Mutations in a nanobody directed at an RNA-binding protein from Hyphomicrobiales

A lone arginine stood among acidic and nonpolar residues at the binding site on the target, an RNA-binding protein from Hyphomicrobiales. The binder was a nanobody, and each round compared one mutation with the incumbent, the best design so far. All structures and outcomes were computed, by predicting each complex and assessing its interface, and none was measured.

Target sequence: MAAGEQRIDKWLFFARVVKSRSLAQKLAVSGAVRVNREKISHAARLVRPGDVLTISIHDRIRILKILDSGDRRGPAPEAALLFQDLTSARADAKPAVSQDEG

Starting nanobody: EVQLVESGGGVVQPGGSLRLSCAASGFISDVRLMYWYRQAAGIERELIAAISFIDIASYVDSVKGRFTISRDNSENTMYLQMNSLRAEDTGLYYCARRYRVRLPSGGYENIRSWGQGTLVTVSS

Backbone model:
Amino acid sequence: MAAGEQRIDKWLFFARVVKSRSLAQKLAVSGAVRVNREKISHAARLVRPGDVLTISIHDRIRILKILDSGDRRGPAPEAALLFQDLTSARADAKPAVSQDEG
Amino acid sequence: EVQLVESGGGVVQPGGSLRLSCAASGFISDVRLMYWYRQAAGIERELIAAISFIDIASYVDSVKGRFTISRDNSENTMYLQMNSLRAEDTGLYYCARRYRVRLPSGGYENIRSWGQGTLVTVSS
């Protein structure tokens, strides 16, 4: 198993995206989660650093880039370091970055 | 065996500044997270700041805007710059690290190492 790989249901729980492992499993199975734009349907789907999650939960859309796997559900400041929150940055993306526009 | 050693604690007046350092005594590969905790008299140790191996930092609300966690390029030393100190910041400050080690079985284990603490006293 490659370093940093983790089941998405564990990852969502450790990252405090959801309050319980059971809810993480339900979220992953329900079609509310995309990994790199691909809708997933299995709670055991492996994710890894660099993957981008799109998550629909409680009438909100969150876009999270995975930075690391977790080893526990730690306090919020620790959990926040497992991901980069791109939700606002994705909405504002590319005003200063020139990519292939010529 | 790797040990973490904090330094930079001391006595300072309210509004003052201190810079804490945390050095590792040996080589640690694959450090994932580094932390500062503090413990005031009579309460449990609390996480106050953390920084990832790619230098993304996170803080509890009570220190945001006043404290800055950082590390040097060698990844051997971590810092906590503490500004606008208040009496309630008094306590024993610990650093900690989470790192991974490869198991003979081919998997990985997460290890946490702790320092002994450095005392910060904010008093007039």

Numbering is sequential along each chain and follows no antibody scheme. The target's arginine, R72, lay in a loop with L67, D68, D71 and P75, next to a helix bearing P77, E78, A80 and L81.

Round 1 changed L to I at position 33, in CDR1, and the variant was predicted to outperform the incumbent as a binder. Both side chains rested against target L81. Isoleucine branches closer to the backbone and may have fitted the helix surface more snugly, although the unchanged contact did not explain the gain. I33 was carried forward.

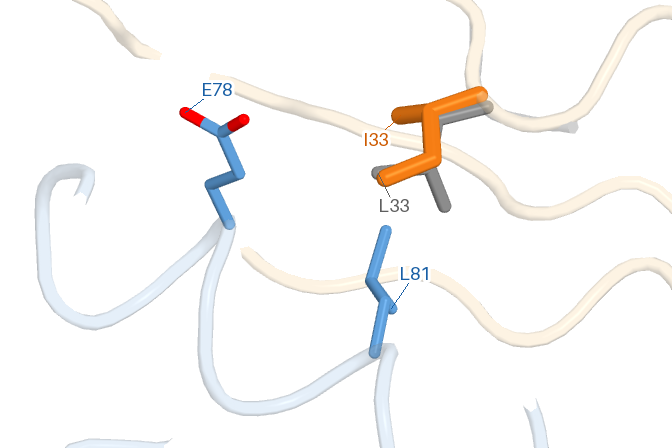
L to I at position 33 near target E78 and L81, with the old side chain gray, the new one orange and target residues blue. Throughout, dashed lines are the polar contacts of just the one model drawn; some don't hold up in repeat predictions, and the text doesn't count them.

In round 2, with R to Y at position 112 in CDR3, the modelled hold on the target was weaker. R112 had formed salt bridges with target D71 and E78 while lying against the like-charged R72, whereas tyrosine only grazed R72. Binder Y37 lost its hydrogen bond to target R72, and binder R98 exchanged its bonds to target D68 and S69 for a salt bridge with E78. The bulky ring seemingly offered too little in return for this rearrangement, and R112 stayed.

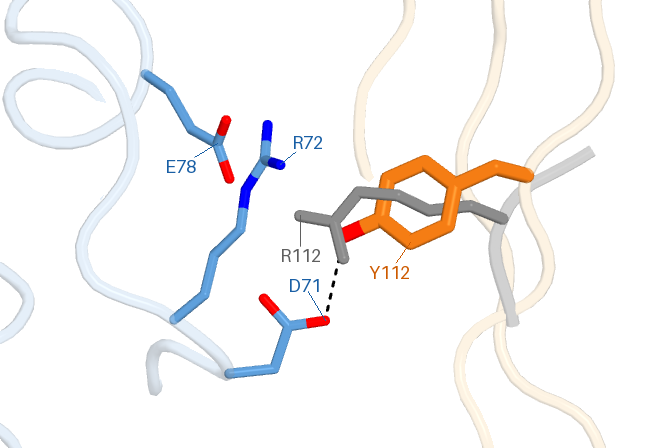
R to Y at position 112, with target D71, R72 and E78.

Round 3 made R to K at position 98, in CDR3, which was computed to bind worse than the incumbent. Lysine kept the salt bridge to target D68 and the hydrogen bond to the S69 backbone, but touched D71 without pairing with its charge. Binder R32 and N110 gained contacts, while binder Y35 lost a hydrogen bond to target E78. A compact amine probably could not span the aspartates as arginine's broad guanidinium group had. The mutation was dropped.

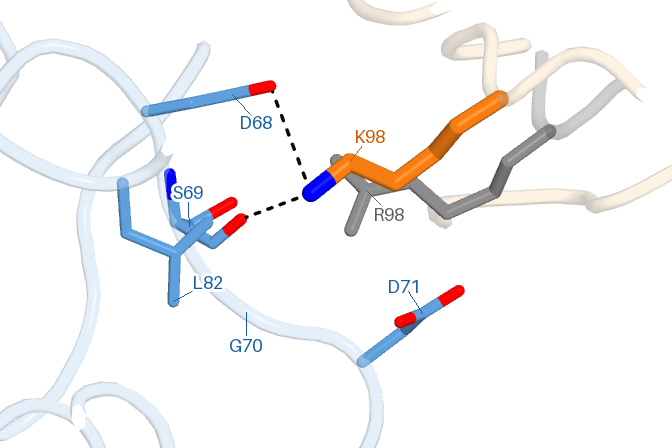
R to K at position 98, with target D68, S69 and D71.

With S to L at position 58 in CDR2, in round 4, the predictions pointed to much poorer binding. Serine had hydrogen-bonded to the backbone of target P77 and nestled against P77 and L81. The variant could not be placed reliably on the target, so its contacts were unknown. Loss of the hydroxyl, added bulk beside the helix, or both may have been responsible. S58 was retained.

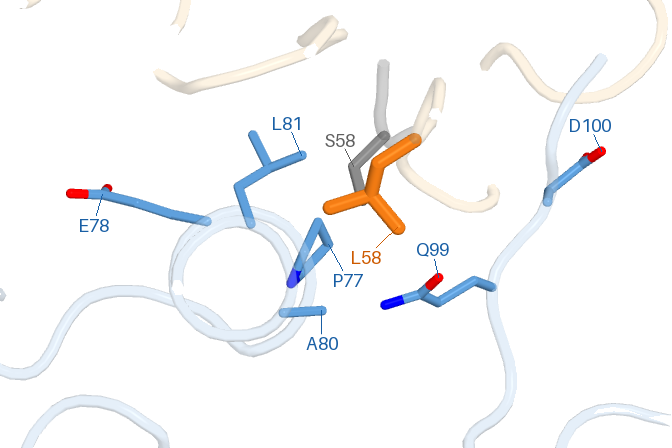
S to L at position 58, with target P77, E78, A80 and L81.

Round 5 changed R to S at position 98, and the incumbent was predicted to remain by far the better binder. No dependable binding arrangement emerged. Serine is short and neutral, so it presumably could neither reach nor complement target D68 and D71, the partners of arginine. The incumbent stood.

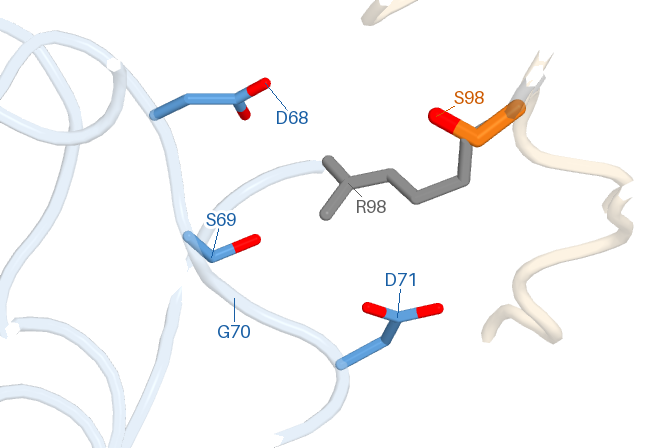
R to S at position 98, laid onto the earlier design's pose, with target D68, S69 and D71.

In round 6, with R to D at position 98, the computed hold was far weaker. Here too the nanobody's placement was uncertain. Aspartate put a negative charge where arginine had paired with target D68 and D71, probably turning attraction into repulsion, although the serine result suggested that losing the long cation was damaging enough. R98 was kept.

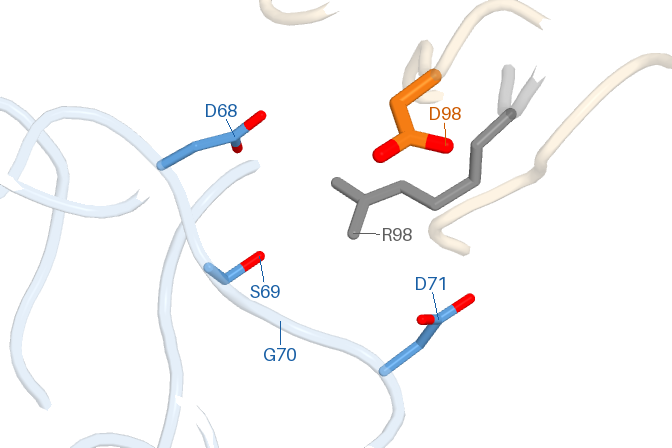
R to D at position 98, with target D68, S69 and D71.

Round 7 made R to N at position 112, which was predicted to bind better than the incumbent. Asparagine gave up the salt bridges to target D71 and E78 and only brushed R72, and the nanobody shifted on the target. Binder I33, L47 and I56 gained packing against target E78, P77 and L67, respectively. Binder Y37 lost its hydrogen bond to R72, I54 left L67, and I56 left L81. Relief of repulsion from R72 could not be the whole explanation, since tyrosine had also removed the charge. A small neutral residue may have allowed a better seating that the larger ones obstructed. N112 was carried forward.

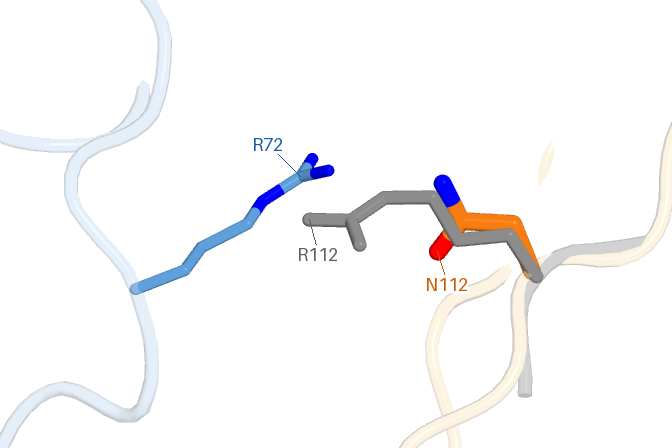
R to N at position 112, with the old binder laid onto the new pose beside target R72.

With R to Y at position 100 in CDR3, in round 8, much poorer binding was expected. R100 had made no consistent contact with the target, yet the variant had no trustworthy bound position, so direct contacts did not explain the result. An effect on the shape of CDR3, or on longer-range attraction to the acidic site, was possible. R100 stayed.

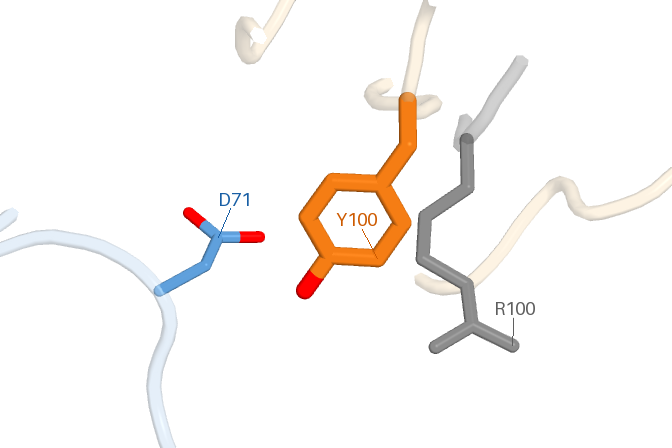
R to Y at position 100, laid onto the earlier design's pose, with target D71.

Round 9 changed S to Y at position 58, leaving the incumbent the far better binder in the prediction. The variant's docking was unresolved. Tyrosine has a hydroxyl, but at the end of a large ring, where it could hardly reproduce serine's bond to the backbone of target P77. Together with the leucine result, this suggested little spare room beside P77 and L81. The mutation was discarded.

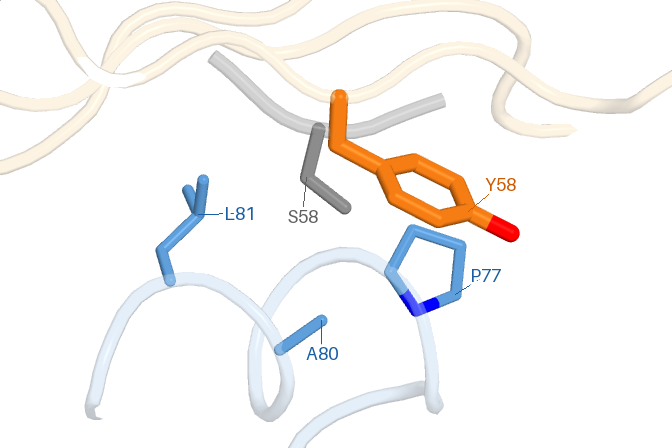
S to Y at position 58, with target P77, A80 and L81.

In round 10, with I to V at position 51 in CDR2, the modelled hold was essentially unchanged. Both residues made only glancing contact with target L81, so shortening the side chain by one carbon apparently removed nothing that the interface used. The incumbent kept I51.

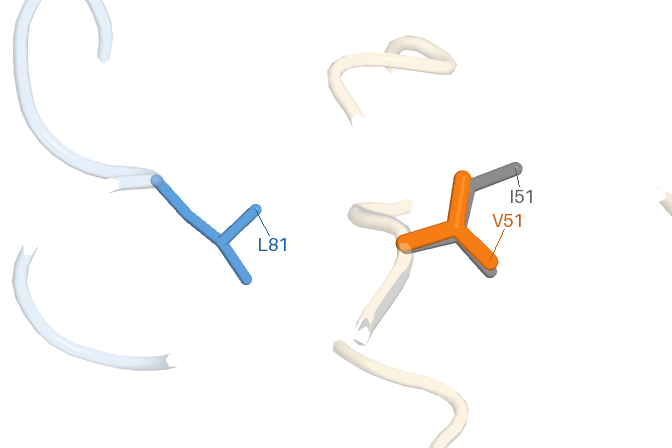
I to V at position 51, with target L81.

Round 11 made F to H at position 53, in CDR2, which was computed to bind better than the incumbent. Phenylalanine had scarcely reached target D68, whereas histidine formed a hydrogen bond to it. Nearby, binder I54 regained its packing on target L67, and binder I56 on target L81. Histidine preserves a flat ring while adding a nitrogen that can donate to a carboxylate, which likely suited this acidic edge and helped settle CDR2. H53 was carried forward.

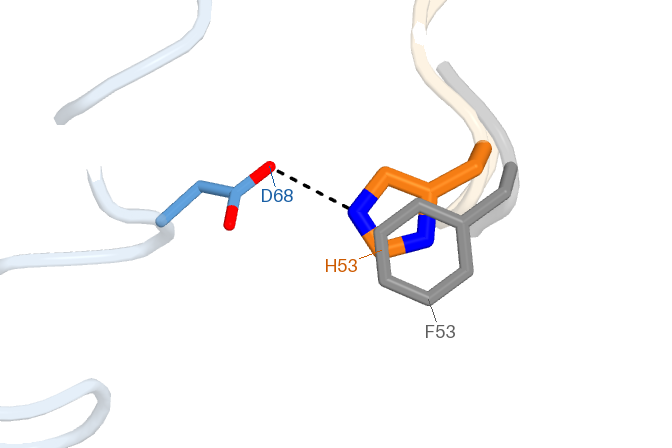
F to H at position 53, with target D68.

With A to R at position 57 in CDR2, in round 12, the predictions suggested about the same binding. Arginine, like alanine, merely skimmed target L81, and it found no salt bridge. Binder L47 gained packing on target E78 while binder I54 lost it on L67. The side chain probably pointed away from the interface, and A57 was retained.

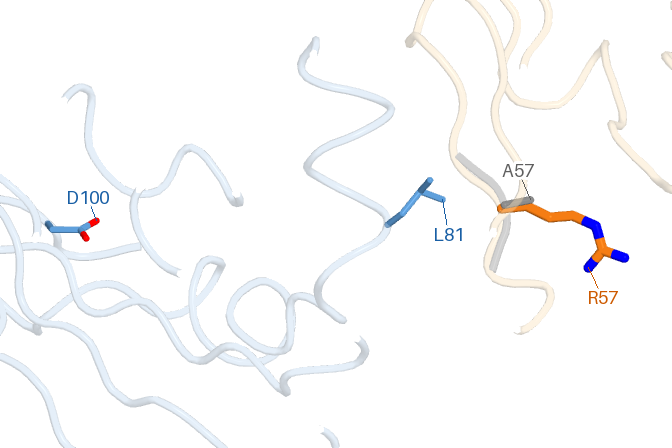
A to R at position 57, with target L81 and D100.

Round 13 changed N to R at position 112, and the incumbent was predicted to stay the better binder. The restored arginine again paired with target D71 and E78 and lay close to the positive R72. The nanobody shifted, recovering the bonds from binder Y37 to target R72 and from binder R98 to target D68. However, binder I33 came away from E78, and binder Y35 and H53 lost their hydrogen bonds to R72 and D68, respectively. As in round 7, the overall seating appeared to matter more than added salt bridges. N112 stayed.

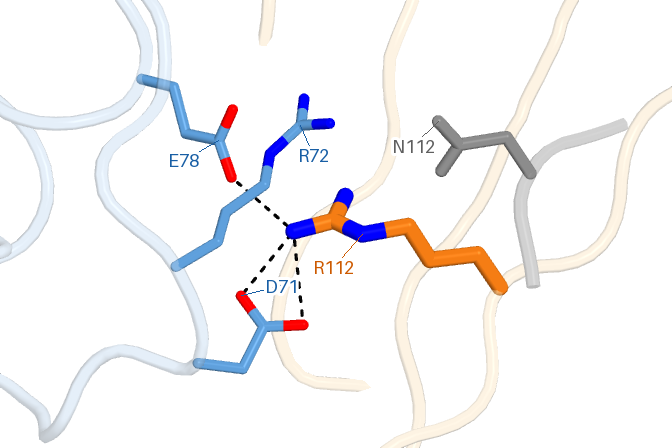
N to R at position 112, with target D71, R72 and E78.

In round 14, with A to N at position 57, the computed hold was about the same. Asparagine remained at the fringe of target L81, as alanine had, and formed no new bond. Small, polar and positively charged residues had thus fared alike, consistent with an exposed position. The incumbent was unchanged.

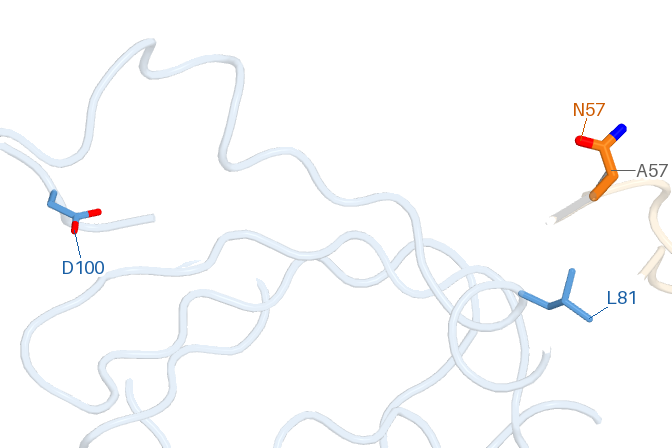
A to N at position 57, with target L81 and D100.

Round 15 made R to K at position 98, now alongside N112 and H53, and this was predicted to bind far worse than the incumbent. In this setting R98 lay against target D71 and R72 and formed a salt bridge with D71. Lysine kept that bridge and added one to E78, but lost the packing on R72 while remaining near its charge. Despite some new contacts elsewhere, binder Y35 and H53 lost their hydrogen bonds to target R72 and D68. Flat guanidinium groups can stack despite their like charge, so arginine's shape may again have supplied what lysine lacked. R98 was kept.

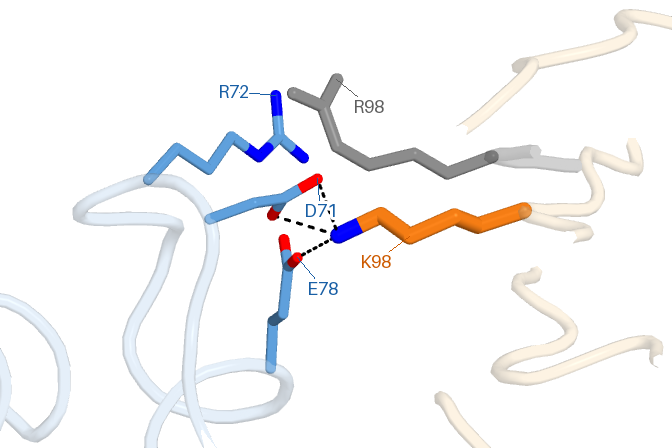
R to K at position 98, with target D71, R72 and E78.

With Y to D at position 35 in CDR1, in round 16, much weaker binding was expected. Tyrosine had hydrogen-bonded to target R72 and E78 and rested against E78. Aspartate made none of these contacts and brought a negative charge close to E78, while binder R98 lost its packing on target D71. Lost reach and added repulsion probably both contributed. Y35 stayed.

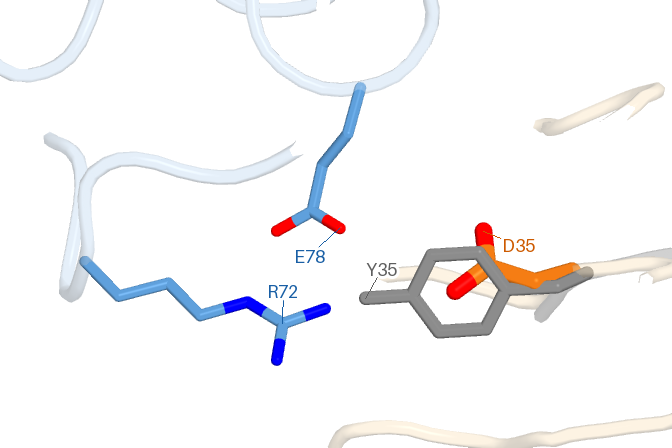
Y to D at position 35, with target R72 and E78.

Round 17 changed I to K at position 33, and the incumbent was computed to be much the better binder. Isoleucine had sat against target E78 and L81, whereas the variant yielded no reliable complex. Although lysine might in principle pair with E78, the cost of burying a charge beside L81 likely outweighed any such benefit. I33 was retained.

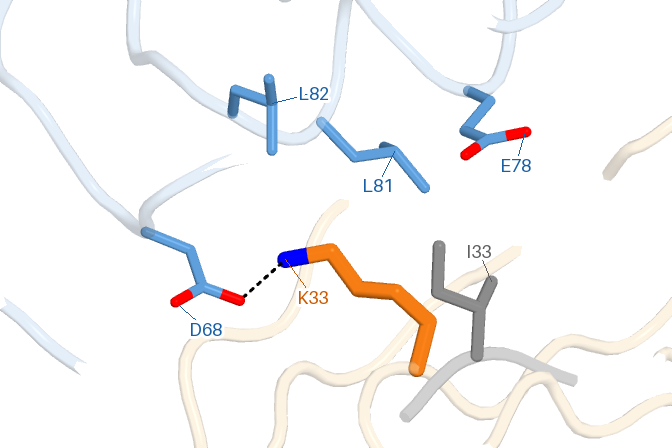
I to K at position 33, with target D68, E78, L81 and L82.

The best design overall combined L to I at position 33, F to H at position 53 and R to N at position 112. It was predicted to bind far better than the starting nanobody, and its interface was modelled with confidence.

Final nanobody: EVQLVESGGGVVQPGGSLRLSCAASGFISDVRIMYWYRQAAGIERELIAAISHIDIASYVDSVKGRFTISRDNSENTMYLQMNSLRAEDTGLYYCARRYRVRLPSGGYENINSWGQGTLVTVSS

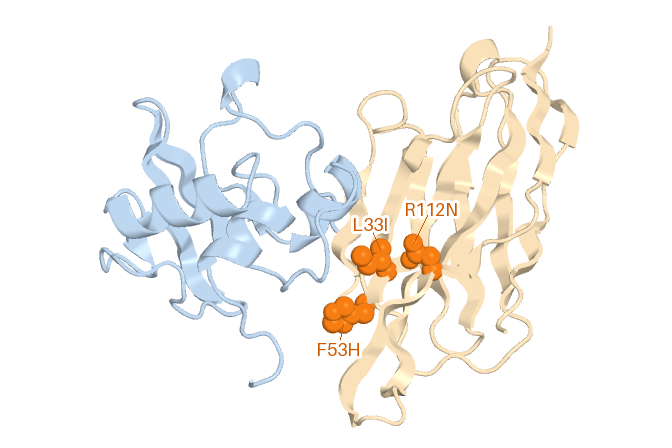
The whole final complex, with the target pale blue, the binder pale orange and the side chains that differ from the start as orange spheres.

The predictions favored a binder that covered the target's nonpolar patches with aliphatic side chains: I33 against L81 and the adjoining E78, I54 and I56 across L67 and L81, and framework L47 on P75 and P77. Of these, only position 33 was varied. At position 58 they favored a small hydrogen-bond donor, serine, able to approach the backbone of target P77. The target's charged residues were best met by tyrosine at 35 linking R72 and E78, histidine at 53 bonding to D68, and arginine at 98 lying against D71 and R72, with a small neutral asparagine at 112.

The predictions disfavored bulk at position 58, lysine at 33, aspartate at 35, and every tested replacement of R98, even lysine. They also argued against tyrosine at 100, despite that position's lack of steady contact, and against large residues at 112, even one that made salt bridges. Positions 51 and 57 tolerated the mutations tried without any predicted gain.